# Tuning an antibody Fv against an FxLYD domain from Nitrosotalea

## The chemical problem

The target was the FxLYD domain-containing protein from Nitrosotalea, possibly one domain of it. The antibody lay mainly across its strands, where greasy and aromatic residues (L19, V33, F35, Y52, I69, I87) were interspersed with polar ones (N17, N54, H67) and a positive charge, R71. A binder there had to cover the greasy area without stranding polar groups, and had to answer that charge.

Target: MPTFSFSNMTCTEGVGNVLLTGQFNNNDTFYSVIFLKMLIQDKNGNDLATGYGNISDIKPHESKIFHAITRFSGSFSSCTVQVDNVIPK

The starting antibody was an Fv with a heavy chain (HC) and a light chain (LC), each numbered sequentially from its first residue. Each variant was compared with the reference, the best design so far.

Starting design: VH: EVQLVESGGGLVQPGGSLRLSCAASGFTIDDLSMHWVRQAPGKGLEWVASISVLAGSTYYADSVKGRFTISADTSKNTAYLQMNSLRAEDTAVYYCARFPYPGFPGDESYWGQGTLVTVSS VL: DIQMTQSPSSLSASVGDRVTITCRASQSIGGYLAWYQQKPGKAPKLLIYSASTLQSGVPSRFSGSRSGTDFTLTISSLQPEDFATYYCQQQMLDSPYTFGQGTKVEIK

The two are predicted to dock like this:
Amino acid sequence: MPTFSFSNMTCTEGVGNVLLTGQFNNNDTFYSVIFLKMLIQDKNGNDLATGYGNISDIKPHESKIFHAITRFSGSFSSCTVQVDNVIPK
Amino acid sequence: EVQLVESGGGLVQPGGSLRLSCAASGFTIDDLSMHWVRQAPGKGLEWVASISVLAGSTYYADSVKGRFTISADTSKNTAYLQMNSLRAEDTAVYYCARFPYPGFPGDESYWGQGTLVTVSS
Amino acid sequence: DIQMTQSPSSLSASVGDRVTITCRASQSIGGYLAWYQQKPGKAPKLLIYSASTLQSGVPSRFSGSRSGTDFTLTISSLQPEDFATYYCQQQMLDSPYTFGQGTKVEIK
């Protein structure tokens, strides 16, 4: 079982930004904050833009809806998120 | 040029209702979050409510939850704050605002000039 | 909610003084903190974002720093136009955008 997992992720284009919405699943200890890095990439996997998000006060075996956002206009192939840093409770 | 213009403030009795408007120009409100912040006379800034049209979400301060409703009409590029069951402690200047996002270099804050709401018998 | 404890609530200073204002967050907010200046009858004006980045057009005598959950706004040499009230604001995504209670900087 992975320590952290993401599910139900959707990217929505706004005017000059991209919003990623998803579910974060904590299979580890209690964290005060999970900091997220969002990536917009082309078909070759090259980074086109980065963004940020966070999840606060997440208990063991808890799931929370999260958002991440980046400033970007143009074509992209993938919109993904990864854990950047964590702060234990 | 980005502008935010509040309107709809005035004098109202306790228990009454008022609807504030925040007309935006120079950007579309379905892009980034819009906020209401209030400031009671001689007091500090208090965040009241936020709406993200893109995310489909709204957030409220505990002091107004259940009484105030934030909304947006994207066809008019305008955000609203419906204030019900008003109390004397709701007396304040109400600002609409956009806040800078930390990961966006050169982003700005934008505030209207504020609209006064007075709740008094 | 994330509580922002700002100190002092007021201070008196003279032109040329070094002024330091602090803000403490009740939990980690990374560097997601802004400082605003507000003059009477005016809307707040952004000075610093991302804890330490000076907004365009803001004089270099203003600076911000962070140590863990403690944040500092410094005015290196106070000018007559700097007499105002200053607020910190945490800007974590998807949480209330809470402000510190403010610090009024007055002429001595």

Every structure and binding effect described here was calculated; none was measured.

## L to S at HC 54, D to T at LC 94

HC L54, in CDR-H2, packed on target T12 and L19. LC D94, in CDR-L3, had no steady target contact. The first swap shortened a greasy side chain and made it polar; the second removed a negative charge. Together they were predicted to be strongly damaging, so the reference stayed. Neither new side chain could be placed reliably. Loss of greasy cover over L19 may have contributed, though the pair cannot be separated.

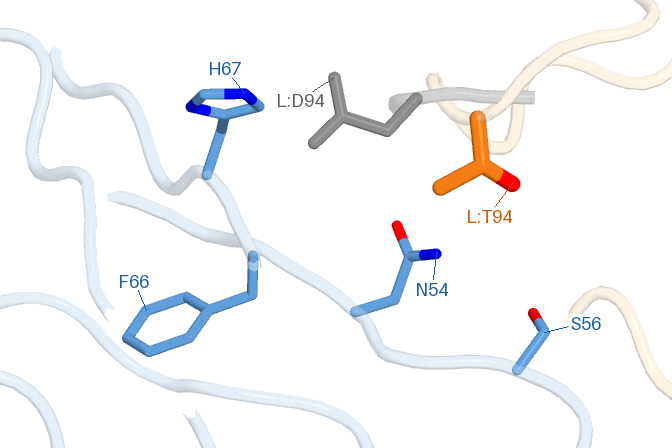
LC D94T laid onto the earlier design's pose, with the old side chain in gray, the new one in orange and target residues N54, S56, F66 and H67 in blue. Only one of the repeated predictions is pictured each time, with dashes for its possible hydrogen bonds; the text follows the consensus of the predictions, so the two can differ.

## L to M at HC 54, L to N at LC 93

The same HC L54 was swapped for another greasy residue, M. In CDR-L3, LC L93 made a backbone hydrogen bond to target N54, and its side chain went from greasy to polar. The pair was expected to hurt binding, and the reference was kept. The modelled positions of both new residues were uncertain, so the contacts do not explain the loss. A polar side chain at LC 93 may have suited the site poorly.

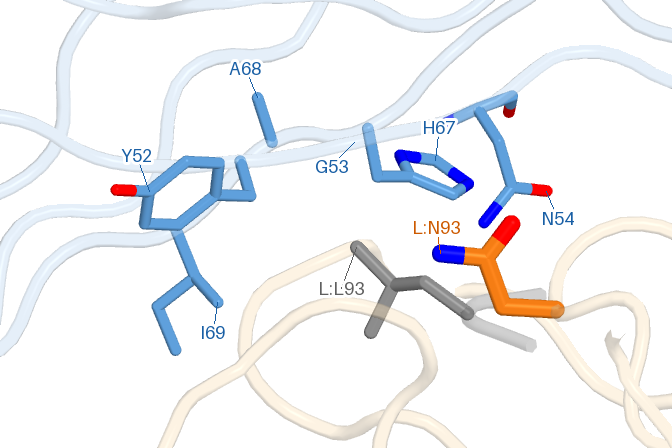
LC L93N, with target residues Y52, G53, N54, H67, A68 and I69.

## D to P at HC 31, F to Y at HC 104

HC D31, in CDR-H1, packed on target V15 and made a backbone hydrogen bond to N17. HC F104, in CDR-H3, packed on I69, T70 and R71. Computed binding went down with both swaps in place, and the reference was unchanged. P31 kept only packing on N17, while Y104 gained a hydrogen bond to N17 and still packed on I69. The missing backbone bond and the lost negative charge at position 31 may explain the result, but the pair leaves this open.

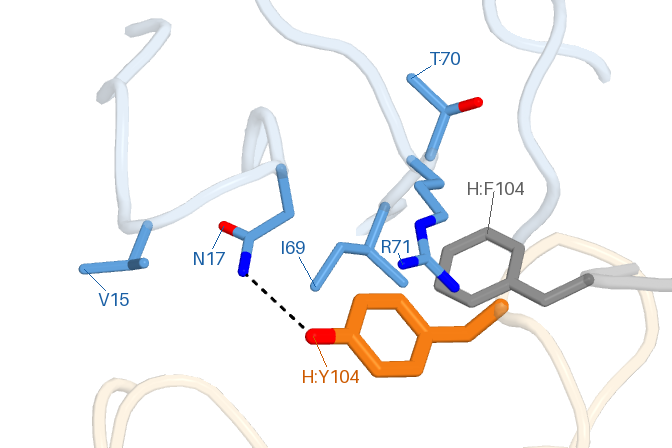
HC F104Y, with target residues V15, N17, I69, T70 and R71.

## Q to L at LC 27, D to H at LC 94

LC Q27, in CDR-L1, lay at the edge of the interface, making only slight contact with target S32, V33 and S56. LC D94 still had no steady partner. One swap exchanged a polar side chain for a greasy one, and the other an acid for an aromatic ring. The variant was predicted to bind far more weakly, and the reference stood. With neither new residue modelled confidently, the contacts gave no explanation and the blame could not be divided.

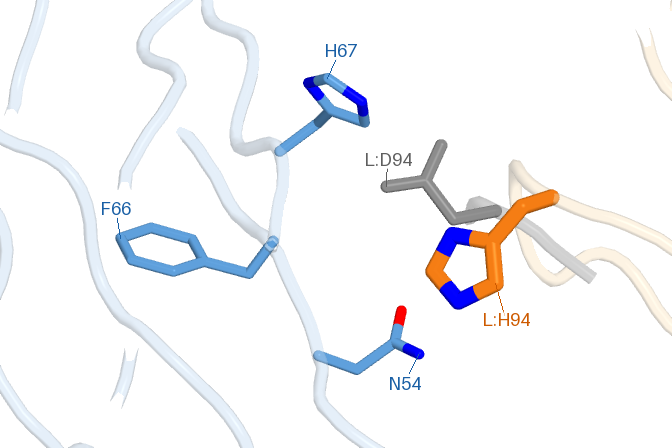
LC D94H laid onto the earlier design's pose, with target residues N54, F66 and H67.

## D to K at HC 107

HC D107, in CDR-H3, formed a salt bridge with target R71. This single swap reversed its charge. It was predicted to be damaging, so D107 was retained. The new side chain had no dependable position, but the likely reason is simple: K and R are both positive, so an attraction would have given way to repulsion.

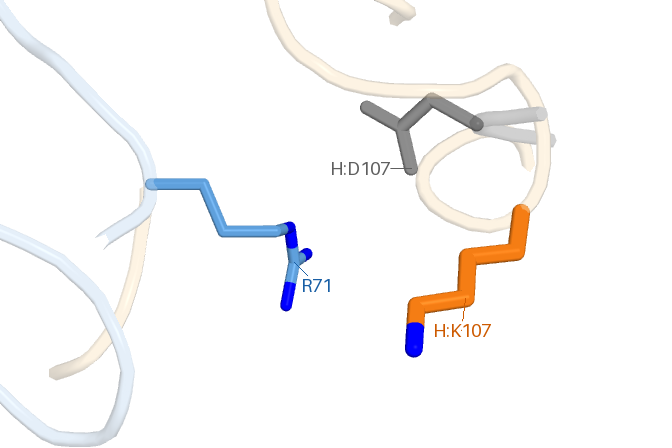
HC D107K, with target residue R71.

## T to S at HC 28, L to I at LC 93

HC T28, in CDR-H1, only grazed target V15. LC L93 contributed its backbone hydrogen bond to N54. Both swaps were conservative: one removed a methyl group, and the other changed the shape of a greasy side chain. Together they were predicted to be advantageous, and the variant became the new reference. S28 had no steady contact. I93 kept the bond to N54 and also packed on target G53, while LC D94 gained a hydrogen bond to H67. The added contact at I93 is a plausible source of the gain, although the swaps were made together.

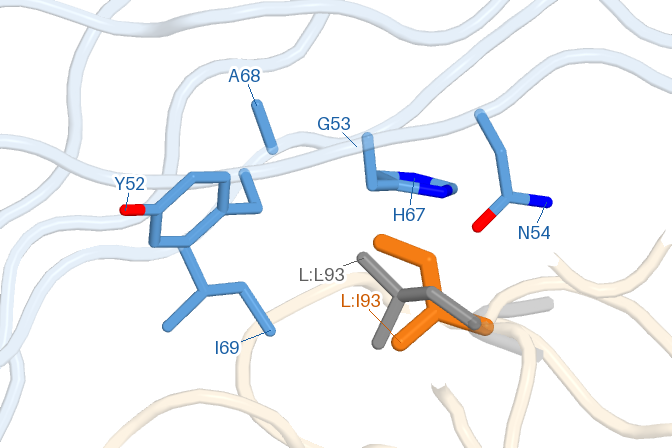
LC L93I, with target residues Y52, G53, N54, H67, A68 and I69.

## S to L at HC 52

HC S52, in CDR-H2, made no steady target contact. The swap replaced its small polar side chain with a larger greasy one. Computed binding went up, and L52 was carried forward. The new side chain packed on target L19 and H67, and nearby HC S57 gained a hydrogen bond to H67. The likely benefit was greasy surface placed where the smaller S had reached nothing.

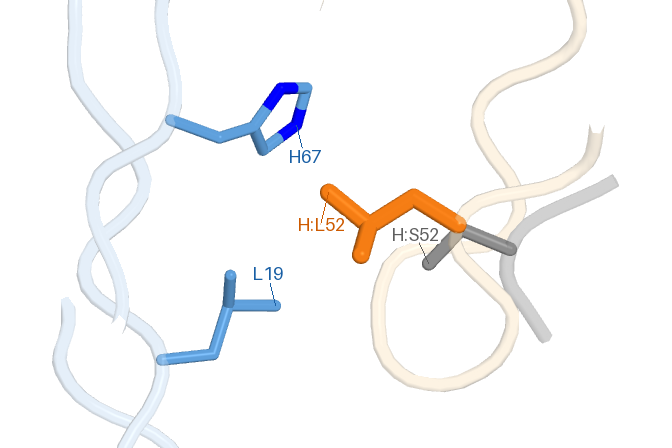
HC S52L, with target residues L19 and H67.

## Y to F at HC 101, Y to M at LC 32

HC Y101, in CDR-H3, packed on target I69, and its side chain made a hydrogen bond to the backbone of Y52. LC Y32, in CDR-L1, packed on F35. One swap removed a hydroxyl, the other an aromatic ring. The pair was expected to weaken binding, leaving the reference in place. F101 packed on Y52 and I69 without the hydrogen bond, whereas M32 lost F35 and merely brushed N54. Either loss could have contributed.

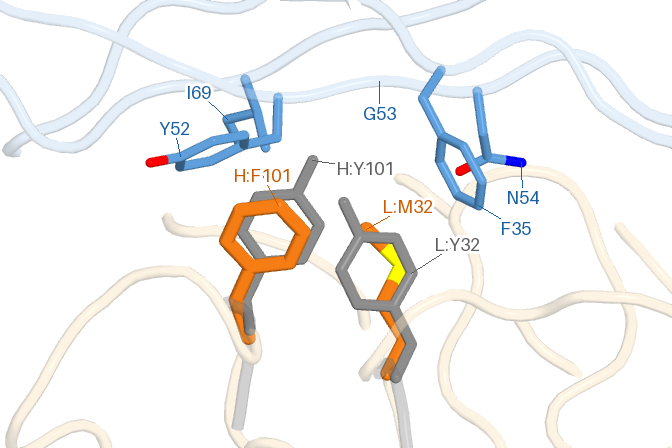
HC Y101F and LC Y32M, with target residues F35, Y52, G53, N54 and I69.

## Y to T at HC 101

Here HC Y101 was changed alone, from a large aromatic residue to a small polar one, putting both its packing on target I69 and its bond to the Y52 backbone at stake. The swap was predicted to be tolerated, with binding about level, and the reference was not replaced. T101 gave up both contacts and formed a hydrogen bond to R71, which may have offset the loss. The result also makes LC Y32M a stronger suspect in the preceding pair, without proving it.

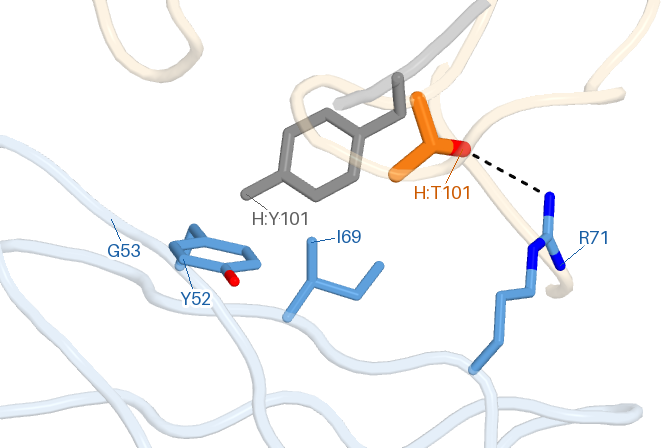
HC Y101T, with target residues Y52, G53, I69 and R71.

## Q to H at LC 27

LC Q27 made slight contact with target S32, V33 and D57. H offered an aromatic ring that was still polar. Computed binding was essentially unchanged, so Q27 remained. H27 packed on all three residues and formed a hydrogen bond to D57, and LC S28 and D94 gained packing on F35 and F66. Meanwhile, LC Y32 lost its packing on F35. Gains at the rim may have been cancelled by that loss.

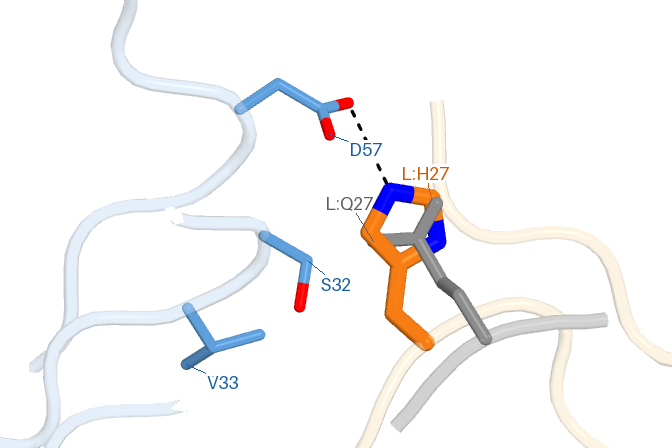
LC Q27H, with target residues S32, V33 and D57.

## D to L at HC 31, D to S at HC 107

In the reference, HC D31 made its backbone hydrogen bond to target N17, and HC D107 its salt bridge with R71. Both swaps removed a negative charge. The variant was predicted to be much weaker, and was not adopted. L31 kept the backbone bond and packed on N17, but S107 had no steady contact. HC E108 took up a salt bridge with R71, while LC D94 lost its hydrogen bonds to H67. Removing two acids near a positive residue probably hurt, even with E108 partly compensating.

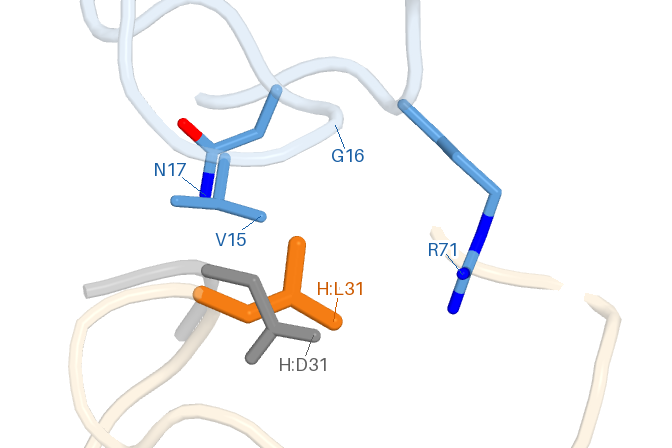
HC D31L, with target residues V15, G16, N17 and R71.

## L to S at HC 54, D to H at LC 94

By this stage HC L54 packed on target T12, G14 and L19, and LC D94 packed on H67 and hydrogen-bonded to its side chain and backbone. The swaps put a small polar residue at the first position and a ring at the second. Computed binding fell sharply, and the reference was kept. S54 only grazed L19. H94 still packed on H67 and bonded to its backbone, but lost the other hydrogen bond. Reduced greasy cover at position 54 is a likely cause, with a contribution from position 94 not excluded.

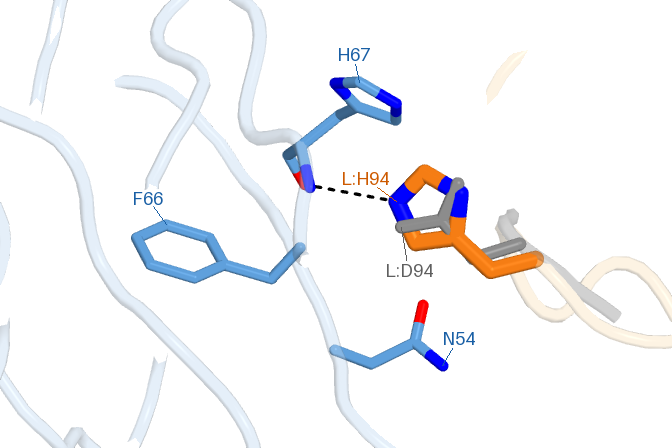
LC D94H, with target residues N54, F66 and H67.

## S to T at HC 28

HC S28 now packed on target V15. This swap restored the original T, adding one methyl group. It was predicted to be neutral, and S28 stayed. T28 made only slight contact with V15, a small change at the edge of the interface. The result suggests that S28 contributed little to the earlier gain shared with LC I93, at least in this later background.

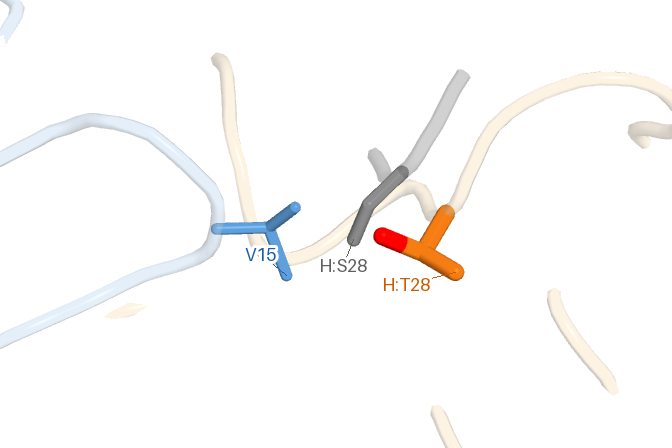
HC S28T, with target residue V15.

## Q to S at LC 27, M to H at LC 92

LC Q27 made its slight contacts with target S32, V33 and D57, and LC M92, in CDR-L3, packed on V33 and N54. One swap shortened a polar side chain; the other replaced a flexible greasy one with a polar ring. The pair was predicted to bind more weakly, and the reference held. S27 only brushed D57 and K89. H92 kept its packing and added hydrogen bonds to N54 and S56, but LC D94 lost its side-chain bond to H67 and LC S28 its packing on I87. Those losses may have outweighed the new bonds.

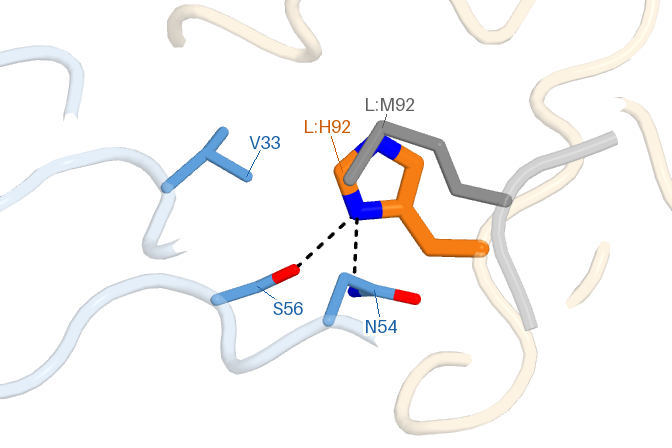
LC M92H, with target residues V33, N54 and S56.

## S to A at HC 57, F to Y at HC 104

HC S57, in CDR-H2, made a hydrogen bond to target H67, and HC F104 packed on T70 and R71. The swaps removed one hydroxyl and added another. Together they were expected to help, and the variant became the reference. A57 barely met H67, while Y104 packed on I69, T70 and R71. HC A55 also gained packing on L19. The broader contact of Y104 may have outweighed the lost bond, but the two effects were not separated.

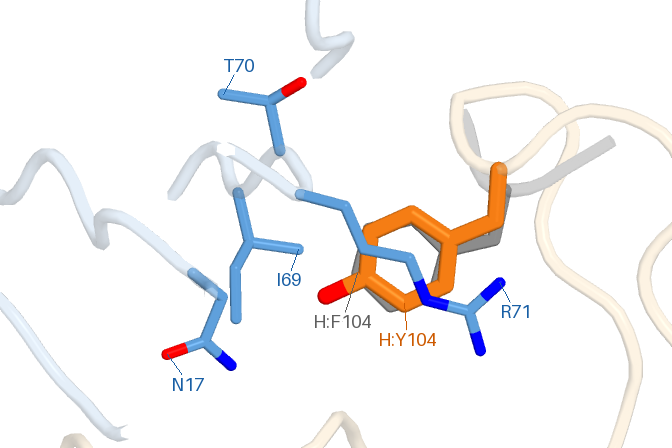
HC F104Y, with target residues N17, I69, T70 and R71.

## The final design

The last variant was the best overall, carrying HC S28, L52, A57 and Y104 with LC I93. It was predicted to bind far more tightly than the starting design.

Final design: VH: EVQLVESGGGLVQPGGSLRLSCAASGFSIDDLSMHWVRQAPGKGLEWVASILVLAGATYYADSVKGRFTISADTSKNTAYLQMNSLRAEDTAVYYCARFPYPGYPGDESYWGQGTLVTVSS VL: DIQMTQSPSSLSASVGDRVTITCRASQSIGGYLAWYQQKPGKAPKLLIYSASTLQSGVPSRFSGSRSGTDFTLTISSLQPEDFATYYCQQQMIDSPYTFGQGTKVEIK

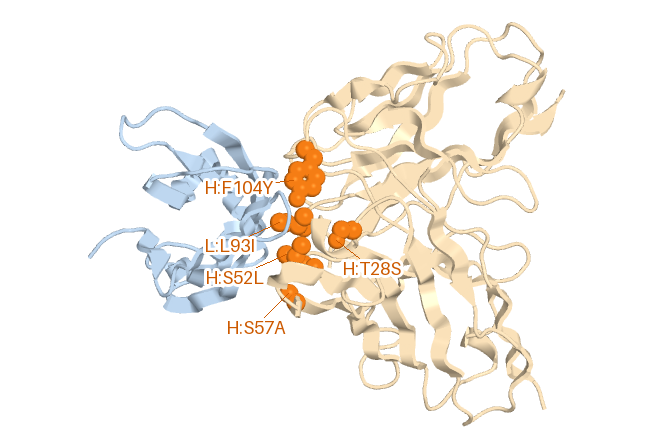
The whole final complex, with the target in pale blue, the binder in pale orange and the side chains that differ from the start as orange spheres.

## What this target wants from a binder

The predictions favored greasy side chains from CDR-H2 over target L19 and H67. L at HC 52 was supported by a swap made alone. L at HC 54 looked worth keeping: both variants with S there were strongly damaging, though each also changed LC 94, and M came with another swap.

Around target R71, they favored negative charge. HC D107 had the clearest support, since K alone was damaging. HC D31, which bridged to R71 in the final model, was probably useful too, but P and L were tried there only in pairs. Extra positive charge is best avoided, particularly as HC R98 already sat close to R71. An aromatic residue suited HC 104; Y appeared in one losing pair and one winning pair, so its own effect stayed open.

On the light chain, the predictions favored a greasy residue at position 93, with I ahead of L, beside target G53 and N54. D94, bonded to H67 in the final model, and Y32, packed on F35, seemed worth preserving, as did M92, though none was tested alone. HC 28, HC 101 and LC 27 were more forgiving: T, T and H, respectively, were each tolerated there as single swaps.